The target is MIP18 family-like domain-containing protein.

Target sequence: MAEEIQLIDALKQVIDPELMVNIVDLGLVYDIAQEEEGVVQVQMTLTSPACPAGPQIISQAKMALEGVEDVNEAKIELVMSPPWSPERMTDDARDQLGIF

Starting nanobody binder: DVQLVESGGGLVQPGGSLRLSCAASGRTSSILGMGWFRQAPGKAREFVVAINYPGSIDDAVSLEGRFTISRDNAKNTVYLQINSLRPEDTAVYYCASRNLYLRNSVSLPERYDYWGQGTLVTVSS

Co-folded model of the target and the binder:
């Protein structure tokens, strides 16, 4: 199985093109699970339901995870509950965006 | 920033029951899971129970059946019910929260982002 830090670091490579902040620091990643046979499942959301970058973000997250050693397949599930909130951003992301 | 405050600890008799509370404040919308840990004198911090809610369905994991976790979403509070108390349950009980659910590591203290100050439970004969 891959180390959790490798999975998180891979997901940090995925940038939301609207905000130019990675999806982990934006708080878009809700759940990461490793299953048998090198399968990684991720539940994530978007900053809004109508985000036009959604398909690109999902595709990039899948590719980033599948580039990690011991990961054979990544399955990204988009979830809308609980809804995303700015409270979910890390302090680094909030500083980068100028949000208090 | 999430702040966690435990309450409900105290002195109880063996065989009794106790309910601990953990109230969360601050950026509570960021919380995707909460857990209870305990630390007896001279021992390492030990996982007791957790509840995780990345979707609409709560997913609870417990060390053993005497410990039950529940939550009240309207009040950002989780509860630990401890039944059939034994002297070995004497410990400081800590509430912890996590903003990312790492399903394979729910029992690991280092995977929790915020911690309360703890509440003492003493079980005496």
């Amino acid at each position: 199985m891959a180390e959790e830090i490798q999975l998180i670091d891979a997901l940090k490579q995925v940038i939301d093109p609207e905000l130019m902040v990675n999806i982990v620091d934006l708080g878009l990643v809700y759940d990461i699970a490793q299953e048998e046979e090198g399968v990684v499942q991720v539940q994530m959301t978007l900053t809004s339901p109508a985000c036009p970058a959604g398909p690109q973000i999902i595709s990039q997250a899948k590719m980033a995870l599948e580039g990690v050693e011991d990961v054979n397949e990544a399955k990204i599930e988009l979830v809308m509950s609980p809804p995303w909130s700015p409270e979910r951003m890390t302090d680094d992301a909030r500083d980068q965006l100028g949000i208090f | 920033d999430v702040q966690l405050v435990e309450s409900g600890g105290g002195l109880v008799q063996p065989g009794g029951s106790l309910r601990l509370s953990c109230a969360a404040s601050g950026r509570t919308s960021s919380i995707l899971g909460m857990g209870w840990f305990r630390q007896a004198p001279g021992k390492a911090r030990e996982f007791v129970v957790a509840i995780n809610y990345p979707g609409s369905i709560d997913d609870a994991v417990s060390l053993e059946g005497r410990f039950t976790i529940s939550r009240d979403n309207a009040k950002n509070t989780v509860y630990l019910q401890i039944n059939s108390l034994r002297p070995e349950d004497t410990a400081v009980y800590y509430c912890a929260s996590r903003n990312l659910y790492l399903r394979n590591s729910v029992s690991l203290p280092e995977r929790y982002d915020y911690w309360g100050q703890g509440t003492l439970v003493t079980v005496s004969s």

All structures and outcomes here are computed predictions, not measurements.

Problem. The first step is L32E/Y101K. Binder Leu32, in CDR1, rests against target Tyr30, Pro82 and Arg88. Binder Tyr101, in CDR3, contacts target Asp31 and pairs with target Tyr30 and Ile32 through backbone hydrogen bonds. Is this variant expected to bind less well than the starting design?

Solution. Yes, it is predicted to bind far less well, and the start remains the working design. No reliable complex emerges. A charge in leucine's largely nonpolar niche may be costly, but neither mutation is tested alone.

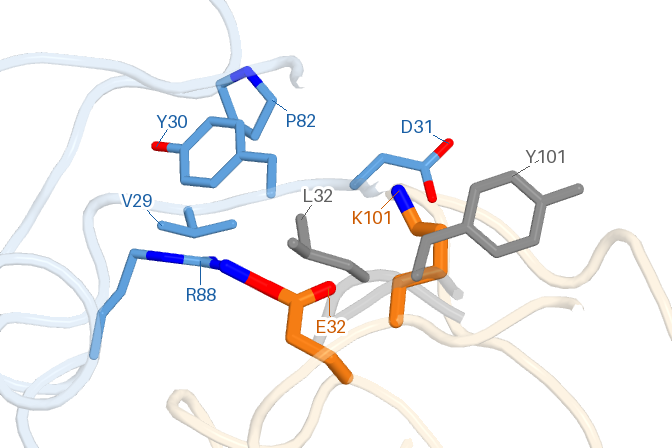
L32E/Y101K near target Tyr30, Asp31, Pro82 and Arg88, with old side chains gray, new ones orange and target residues blue. Here and below, any dashes link polar atoms that lie close in one sampled model; the discussion ignores those that don't recur across predictions.

Problem. Binder Leu100 nestles among target Ile8, Val29, Tyr30 and Ile32. Binder Arg103 forms a salt bridge with target Asp31, pairs with the Ile32 backbone and touches Ala33. Is L100S/R103K predicted to harm or help the complex?

Solution. It is predicted to do great harm and is dropped. The binder cannot be placed with confidence. Serine probably leaves a hydrophobic patch uncovered, while lysine keeps arginine's charge but not its hydrogen-bonding geometry.

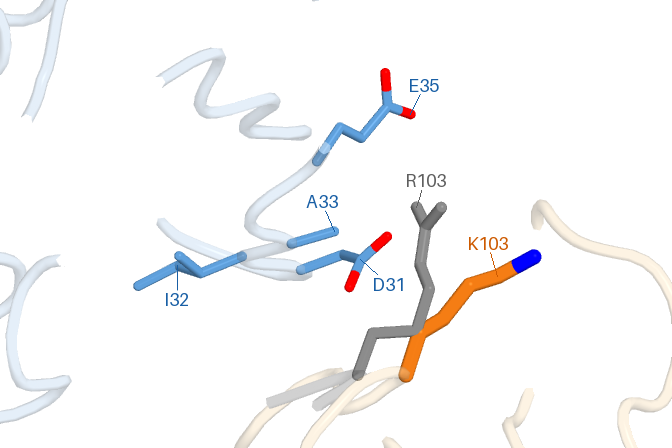
R103K, overlaid on the earlier pose, near target Asp31, Ile32 and Ala33.

Problem. Binder Pro54, in CDR2, lies against target Asp31, and the backbone of binder Asn99 hydrogen-bonds to target Arg88. Which way does predicted affinity move with P54T/N99P?

Solution. Sharply upward, and this becomes the working design. Thr54 only grazes target Gln43, as Pro99 does target Val29, but binder Tyr53 now reaches target Pro82 and binder Leu102 reaches target Ile8. Proline may stiffen CDR3 in a useful shape, though either mutation could be responsible.

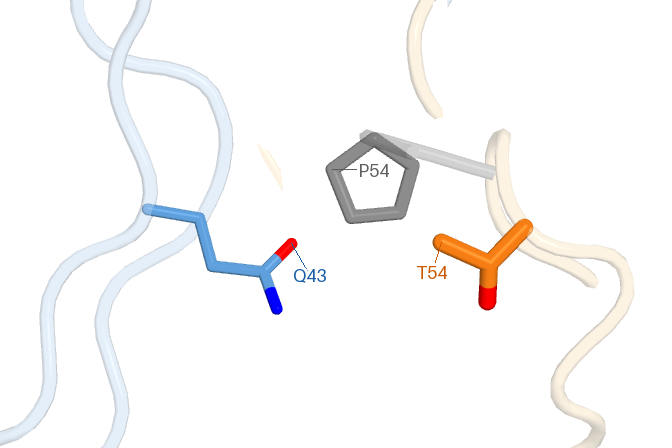
P54T beside target Gln43, with the old binder overlaid on the new pose.

Problem. Binder Pro99 skims target Val29, and binder Tyr101 runs along target Tyr30, Asp31 and Ile32. Would one expect P99N/Y101K to bind less well than the working design?

Solution. Yes, weaker binding is predicted, so neither mutation is kept. Lys101 preserves tyrosine's contacts and Asn99 regains its bond to target Arg88. However, binder Leu100 loses target Ile32 and binder Leu102 loses target Ile8, consistent with proline helping to seat the loop.

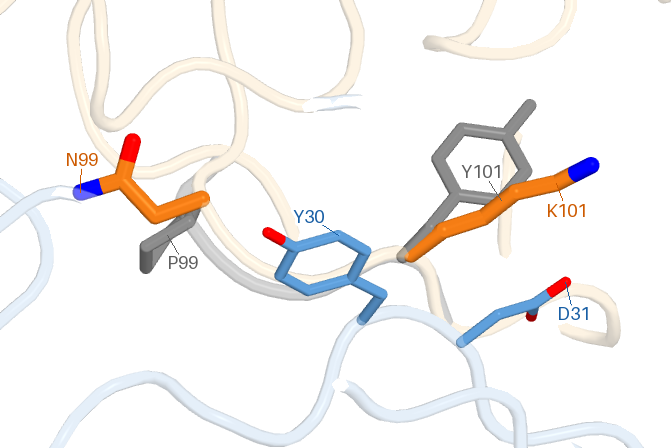
P99N/Y101K with target Tyr30 and Asp31.

Problem. Binder Tyr101 pairs with the target strand, while its neighbour Leu102 leans on target Glu4, Ile8 and Ile32. Is Y101K/L102F harmful or helpful to the modelled complex?

Solution. Helpful, and both mutations enter the working design. Each position keeps its partners, and the backbone of binder Thr28 gains a hydrogen bond to target Glu87. Phenylalanine may fill the space between helix and strand better, and lysine may suit the acidic target Asp31, although no salt bridge appears.

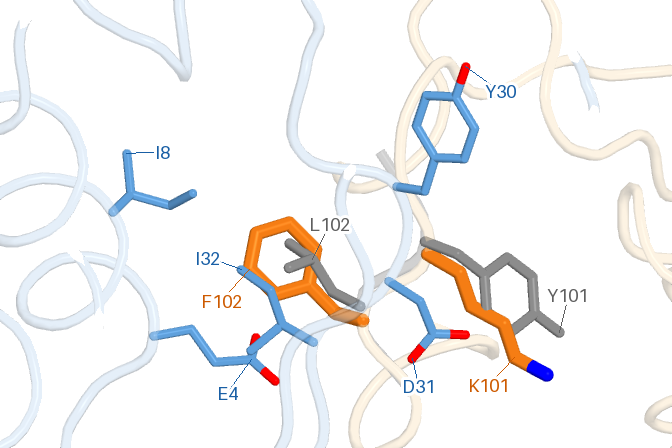
Y101K/L102F among target Glu4, Ile8, Tyr30, Asp31 and Ile32.

Problem. Binder Thr28 bonds to target Glu87 through its backbone, and binder Arg111 makes a salt bridge with target Glu4. In which direction does T28Y/R111K move the computed affinity?

Solution. Far downward, so the pair is discarded. Lys111 retains the bridge and Tyr28 lies on target Glu87 and Arg88, but binder positions 28 and 29 both lose their backbone bonds to Glu87. The bulky ring may unseat CDR1.

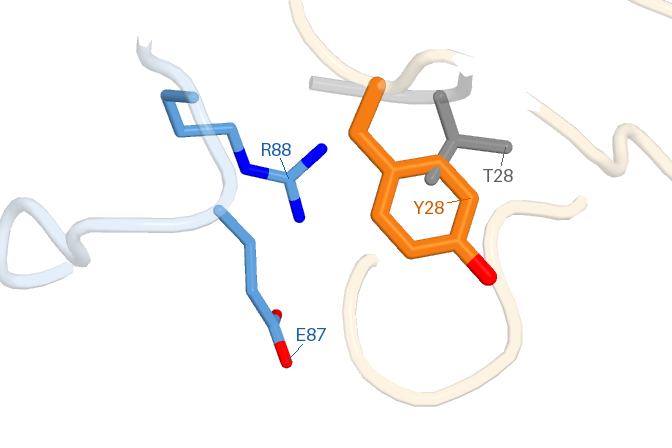
T28Y by target Glu87 and Arg88, with the old binder overlaid on the new pose.

Problem. Binder Ser29 hydrogen-bonds to target Glu87 and Arg88. Binder Asn104 touches target Met1 and Gln34, bonding to the latter's backbone. Is S29A/N104Q expected to bind less well than the working design?

Solution. Yes, much weaker binding is predicted, and the working design stands. Both new residues still touch the target, but their hydrogen bonds to Glu87 and Gln34 disappear. Alanine lacks the hydroxyl, and glutamine probably carries its amide too far out.

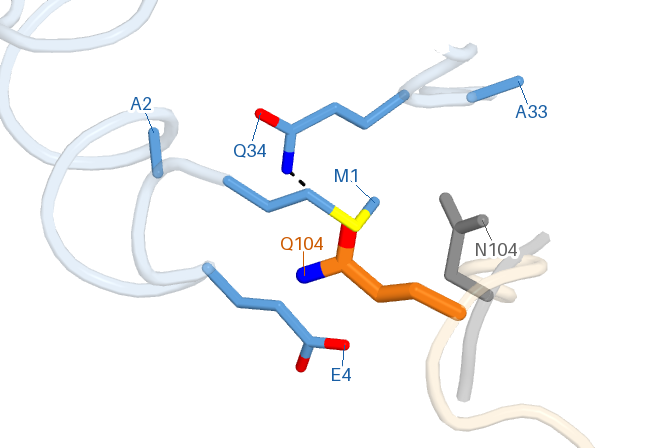
N104Q near target Met1, Glu4, Ala33 and Gln34.

Problem. Binder Arg27 lies against target Glu87 and the similarly charged Arg94. Binder Arg103 bridges to target Asp31 and also engages Ile32 and Ala33. Is R27G/R103T expected to help or harm?

Solution. Severe harm is expected, and it is not kept. With no dependable structure, the cause is conjecture: losing the salt bridge and both long side chains may outweigh any relief from repulsion near target Arg94.

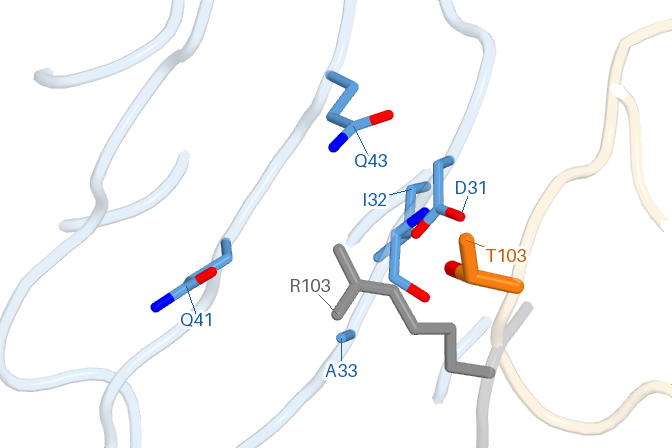
R103T, overlaid on the earlier pose, near target Asp31, Ile32 and Ala33.

Problem. Binder Ser30 brushes target Glu87 and Arg88, and binder Asn52 just reaches target Asp31. Where does predicted affinity go with S30T/N52Q?

Solution. Steeply down, so both are left behind. Thr30 presses more closely on the same residues, while Gln52 finds no lasting partner. Binder Thr28 and Ser29 lose their backbone bonds to target Glu87, suggesting that added packing is a poor trade for them.

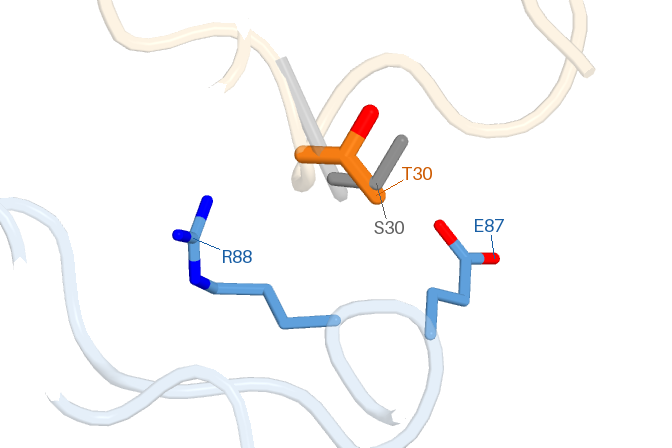
S30T beside target Glu87 and Arg88.

Problem. Binder Leu100 covers target Val29 through Ile32, and binder Asn104 touches target Met1 and bonds to the Gln34 backbone. Would L100M/N104S be expected to bind less well?

Solution. Yes, far less well by prediction, and it is set aside. Met100 keeps most of leucine's contacts, but Ser104 keeps none, and binder Arg103 no longer pairs with target Ile32. Serine may be too short to secure this end of the loop.

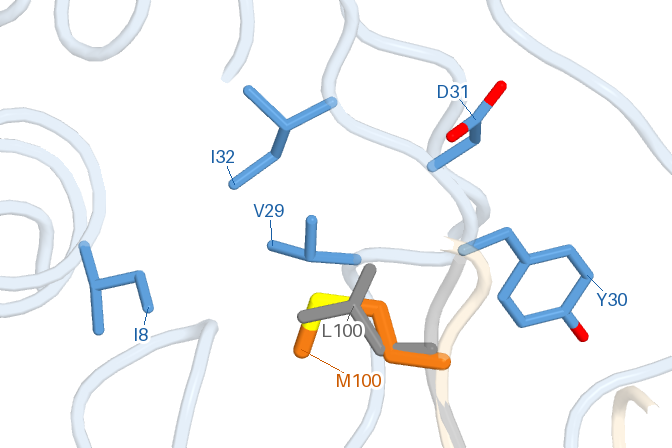
L100M among target Ile8, Val29, Tyr30 and Ile32.

Problem. Binder Gly26 makes glancing contact with target Glu87, and binder Phe102 sits on target Glu4, Ile8 and Ile32. Is G26L/F102I harmful or helpful in the model?

Solution. Very harmful, leaving the working design unchanged. No trustworthy binding mode is found. Leucine may restrict a turn that glycine allows, or branched isoleucine may fit the ring's site poorly.

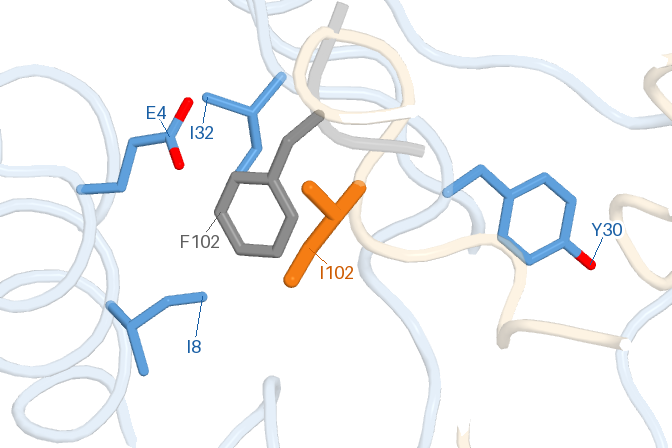
F102I, overlaid on the earlier pose, near target Glu4, Ile8 and Ile32.

Problem. Binder Tyr53 contacts target Tyr30 and Pro82 and hydrogen-bonds to Gln43. Binder Asn104 holds the backbone of target Gln34. Which way does Y53S/N104D shift the modelled affinity?

Solution. Far downward, and the pair is dropped. The complex is too uncertain to interpret. Serine gives up an aromatic surface, and aspartate lacks asparagine's side-chain hydrogen-bond donor, so either could be costly.

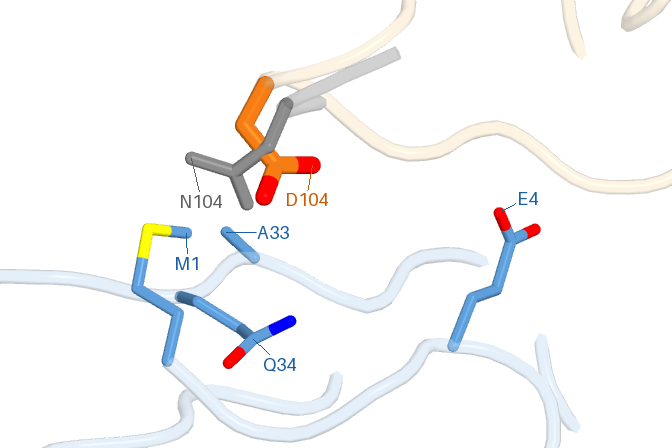
N104D near target Met1, Glu4, Ala33 and Gln34.

Problem. Binder Asn52 lightly touches target Asp31, while binder Phe102 covers target Glu4, Ile8 and Ile32. Would the N52H/F102D variant be expected to bind less well?

Solution. Yes, a large loss is predicted, and neither mutation is carried forward. The binder has no convincing placement. Aspartate is the likelier cause, since it would put a negative charge beside the target's isoleucines and glutamate.

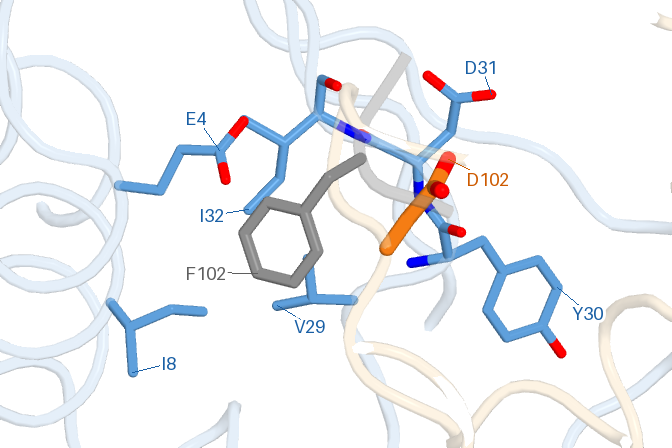
F102D, overlaid on the earlier pose, among target Glu4, Ile8 and Ile32.

Problem. Binder Tyr53 meets target Tyr30, Gln43 and Pro82, and binder Phe102 meets target Glu4, Ile8 and Ile32. Is Y53W/F102L predicted to help or harm?

Solution. It is predicted to harm greatly and is discarded. No reliable contacts can be read. Earlier designs with Leu102 do form a modelled complex, so suspicion falls on the bulk of Trp53, though this step does not isolate it.

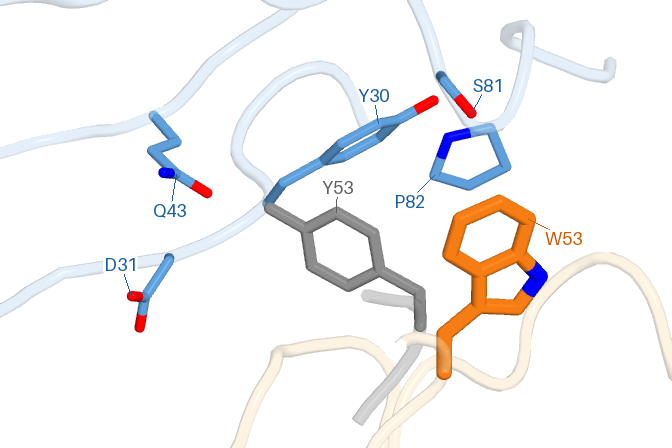
Y53W near target Tyr30, Gln43, Ser81 and Pro82.

Problem. Binder Arg27 leans on target Glu87 and Arg94, and binder Leu100 on target Val29 through Ile32. How does expected affinity move with R27T/L100F?

Solution. Downward, so the working design stays. Phe100 reaches target Ile8, and binder Asn52 gains hydrogen bonds to target Asp31 and Gln43. Yet Thr27 only skims target Met89, Asp91 and Arg94, and binder Thr28 and Ser29 lose their bonds to target Glu87. The CDR1 losses appear to outweigh the gains.

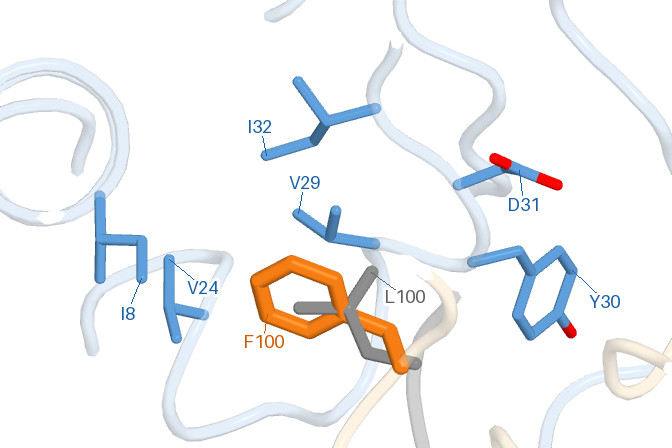
L100F among target Ile8, Val24, Val29, Tyr30 and Ile32.

Problem. Binder Thr28 bonds to target Glu87, while binder Lys101 pairs with target Tyr30 and Ile32 and touches Asp31. Would one expect T28N/K101I to bind less well?

Solution. Yes, much weaker binding is predicted, and the pair is not kept. The binder shifts, Asn28 merely brushes target Glu87 and Arg94, and Ile101 retains only the bond to target Ile32. Side chains seem to matter even where the backbone makes the bonds.

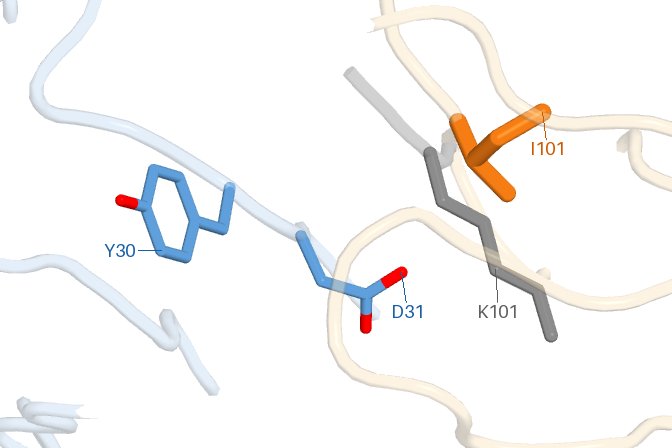
K101I beside target Tyr30 and Asp31.

Problem. Binder Ile31 grazes target Arg88, and binder Lys101 lies along target Tyr30 through Ile32. Is I31E/K101A harmful or helpful to the computed complex?

Solution. Very harmful, so both are dropped. Glu31 finds no stable partner, and Ala101 loses the backbone pairing, keeping only faint contact. Alanine's weak preference for strand conformations may contribute.

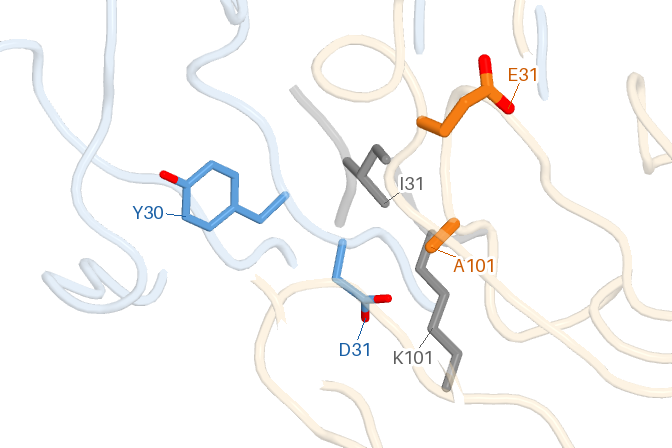
I31E/K101A with target Tyr30 and Asp31.

Problem. Neither Thr54 nor Arg98 of the binder now contacts the target consistently. Which direction does predicted affinity take with T54P/R98Y?

Solution. Upward, and both join the working design. Pro54 and Tyr98 also lack steady contacts, and binder Tyr53 even loses target Tyr30 and Gln43. The contacts do not explain this gain; an effect on loop shape is possible.

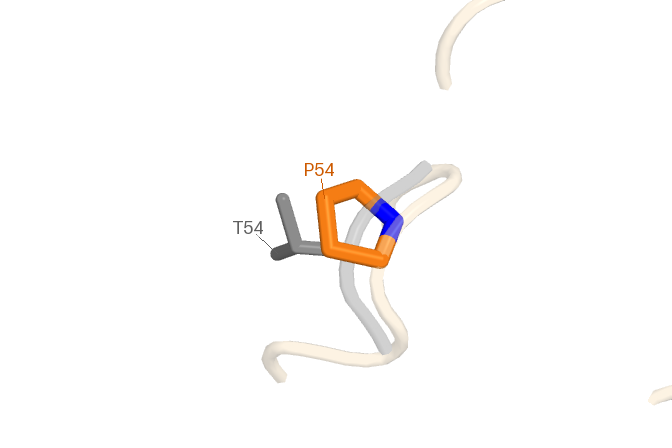
T54P, with no target residue near enough to draw.

Problem. Binder Ser30 lightly touches target Glu87 and Arg88, and binder Tyr53 now rests on target Ser81 and Pro82. Is S30G/Y53I expected to bind less well than the working design?

Solution. Yes, weaker binding is predicted, and the pair is set aside. Gly30 gains a backbone bond to target Arg88, but Ile53 reaches only target Pro82, and binder Arg27 loses its bond to the target Met89 backbone. A looser loop or the missing ring could account for the result.

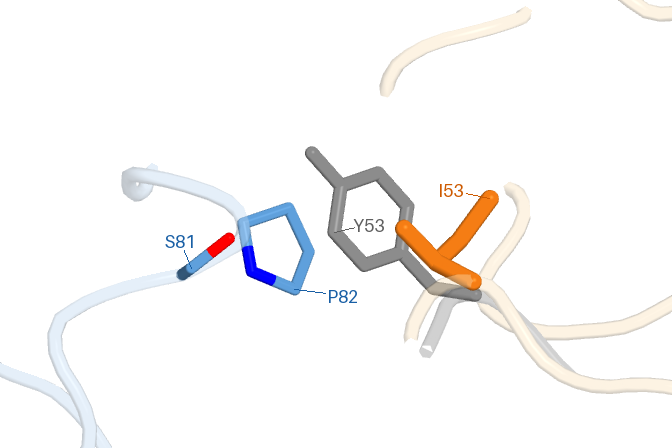
Y53I beside target Ser81 and Pro82.

The best design overall carries R98Y/N99P/Y101K/L102F, with position 54 back to proline, and is predicted to bind far better than the start.

Final sequence: DVQLVESGGGLVQPGGSLRLSCAASGRTSSILGMGWFRQAPGKAREFVVAINYPGSIDDAVSLEGRFTISRDNAKNTVYLQINSLRPEDTAVYYCASYPLKFRNSVSLPERYDYWGQGTLVTVSS

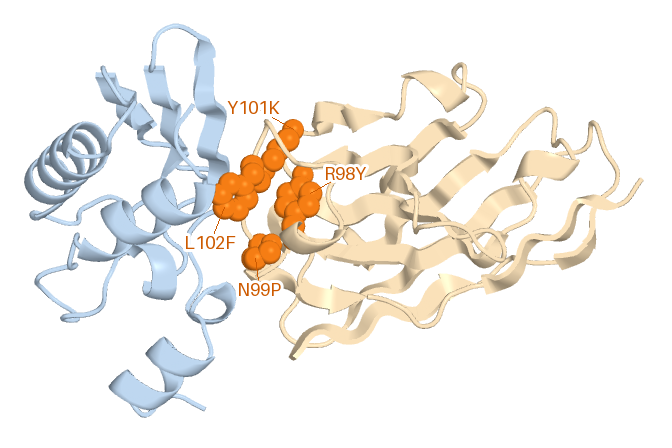
The whole final complex, with the target pale blue, the binder pale orange and side chains that differ from the start as orange spheres.

The predictions favor a CDR3 that pairs with the target strand at Tyr30 and Ile32, using the backbones of binder positions 101 and 103. Lysine or tyrosine at 101 supports that pairing, whereas variants with isoleucine or alanine lose some or all of it. Binder Leu100 and Phe102 supply hydrophobic cover around target Ile8, Val29 and Ile32, possibly steadied by binder Pro99. Polar anchors surround them: binder Arg103 to target Asp31, binder Asn104 to the target Gln34 backbone, and binder Ser105 and Arg111 to target Glu4.

In CDR1, the predictions favor small polar Thr28 and Ser29 bonded to target Glu87, and a long, positive Arg27 reaching target Asp91. Nonpolar Leu32 and the aromatic Tyr53 of CDR2 cover target Pro82. The predictions disfavor charged or small polar residues at the hydrophobic sites, extra bulk at binder positions 28, 30 and 53, and replacement of binder Arg103 or Asn104, even by close relatives. Because every step changes a pair of residues, each single-position preference remains an inference.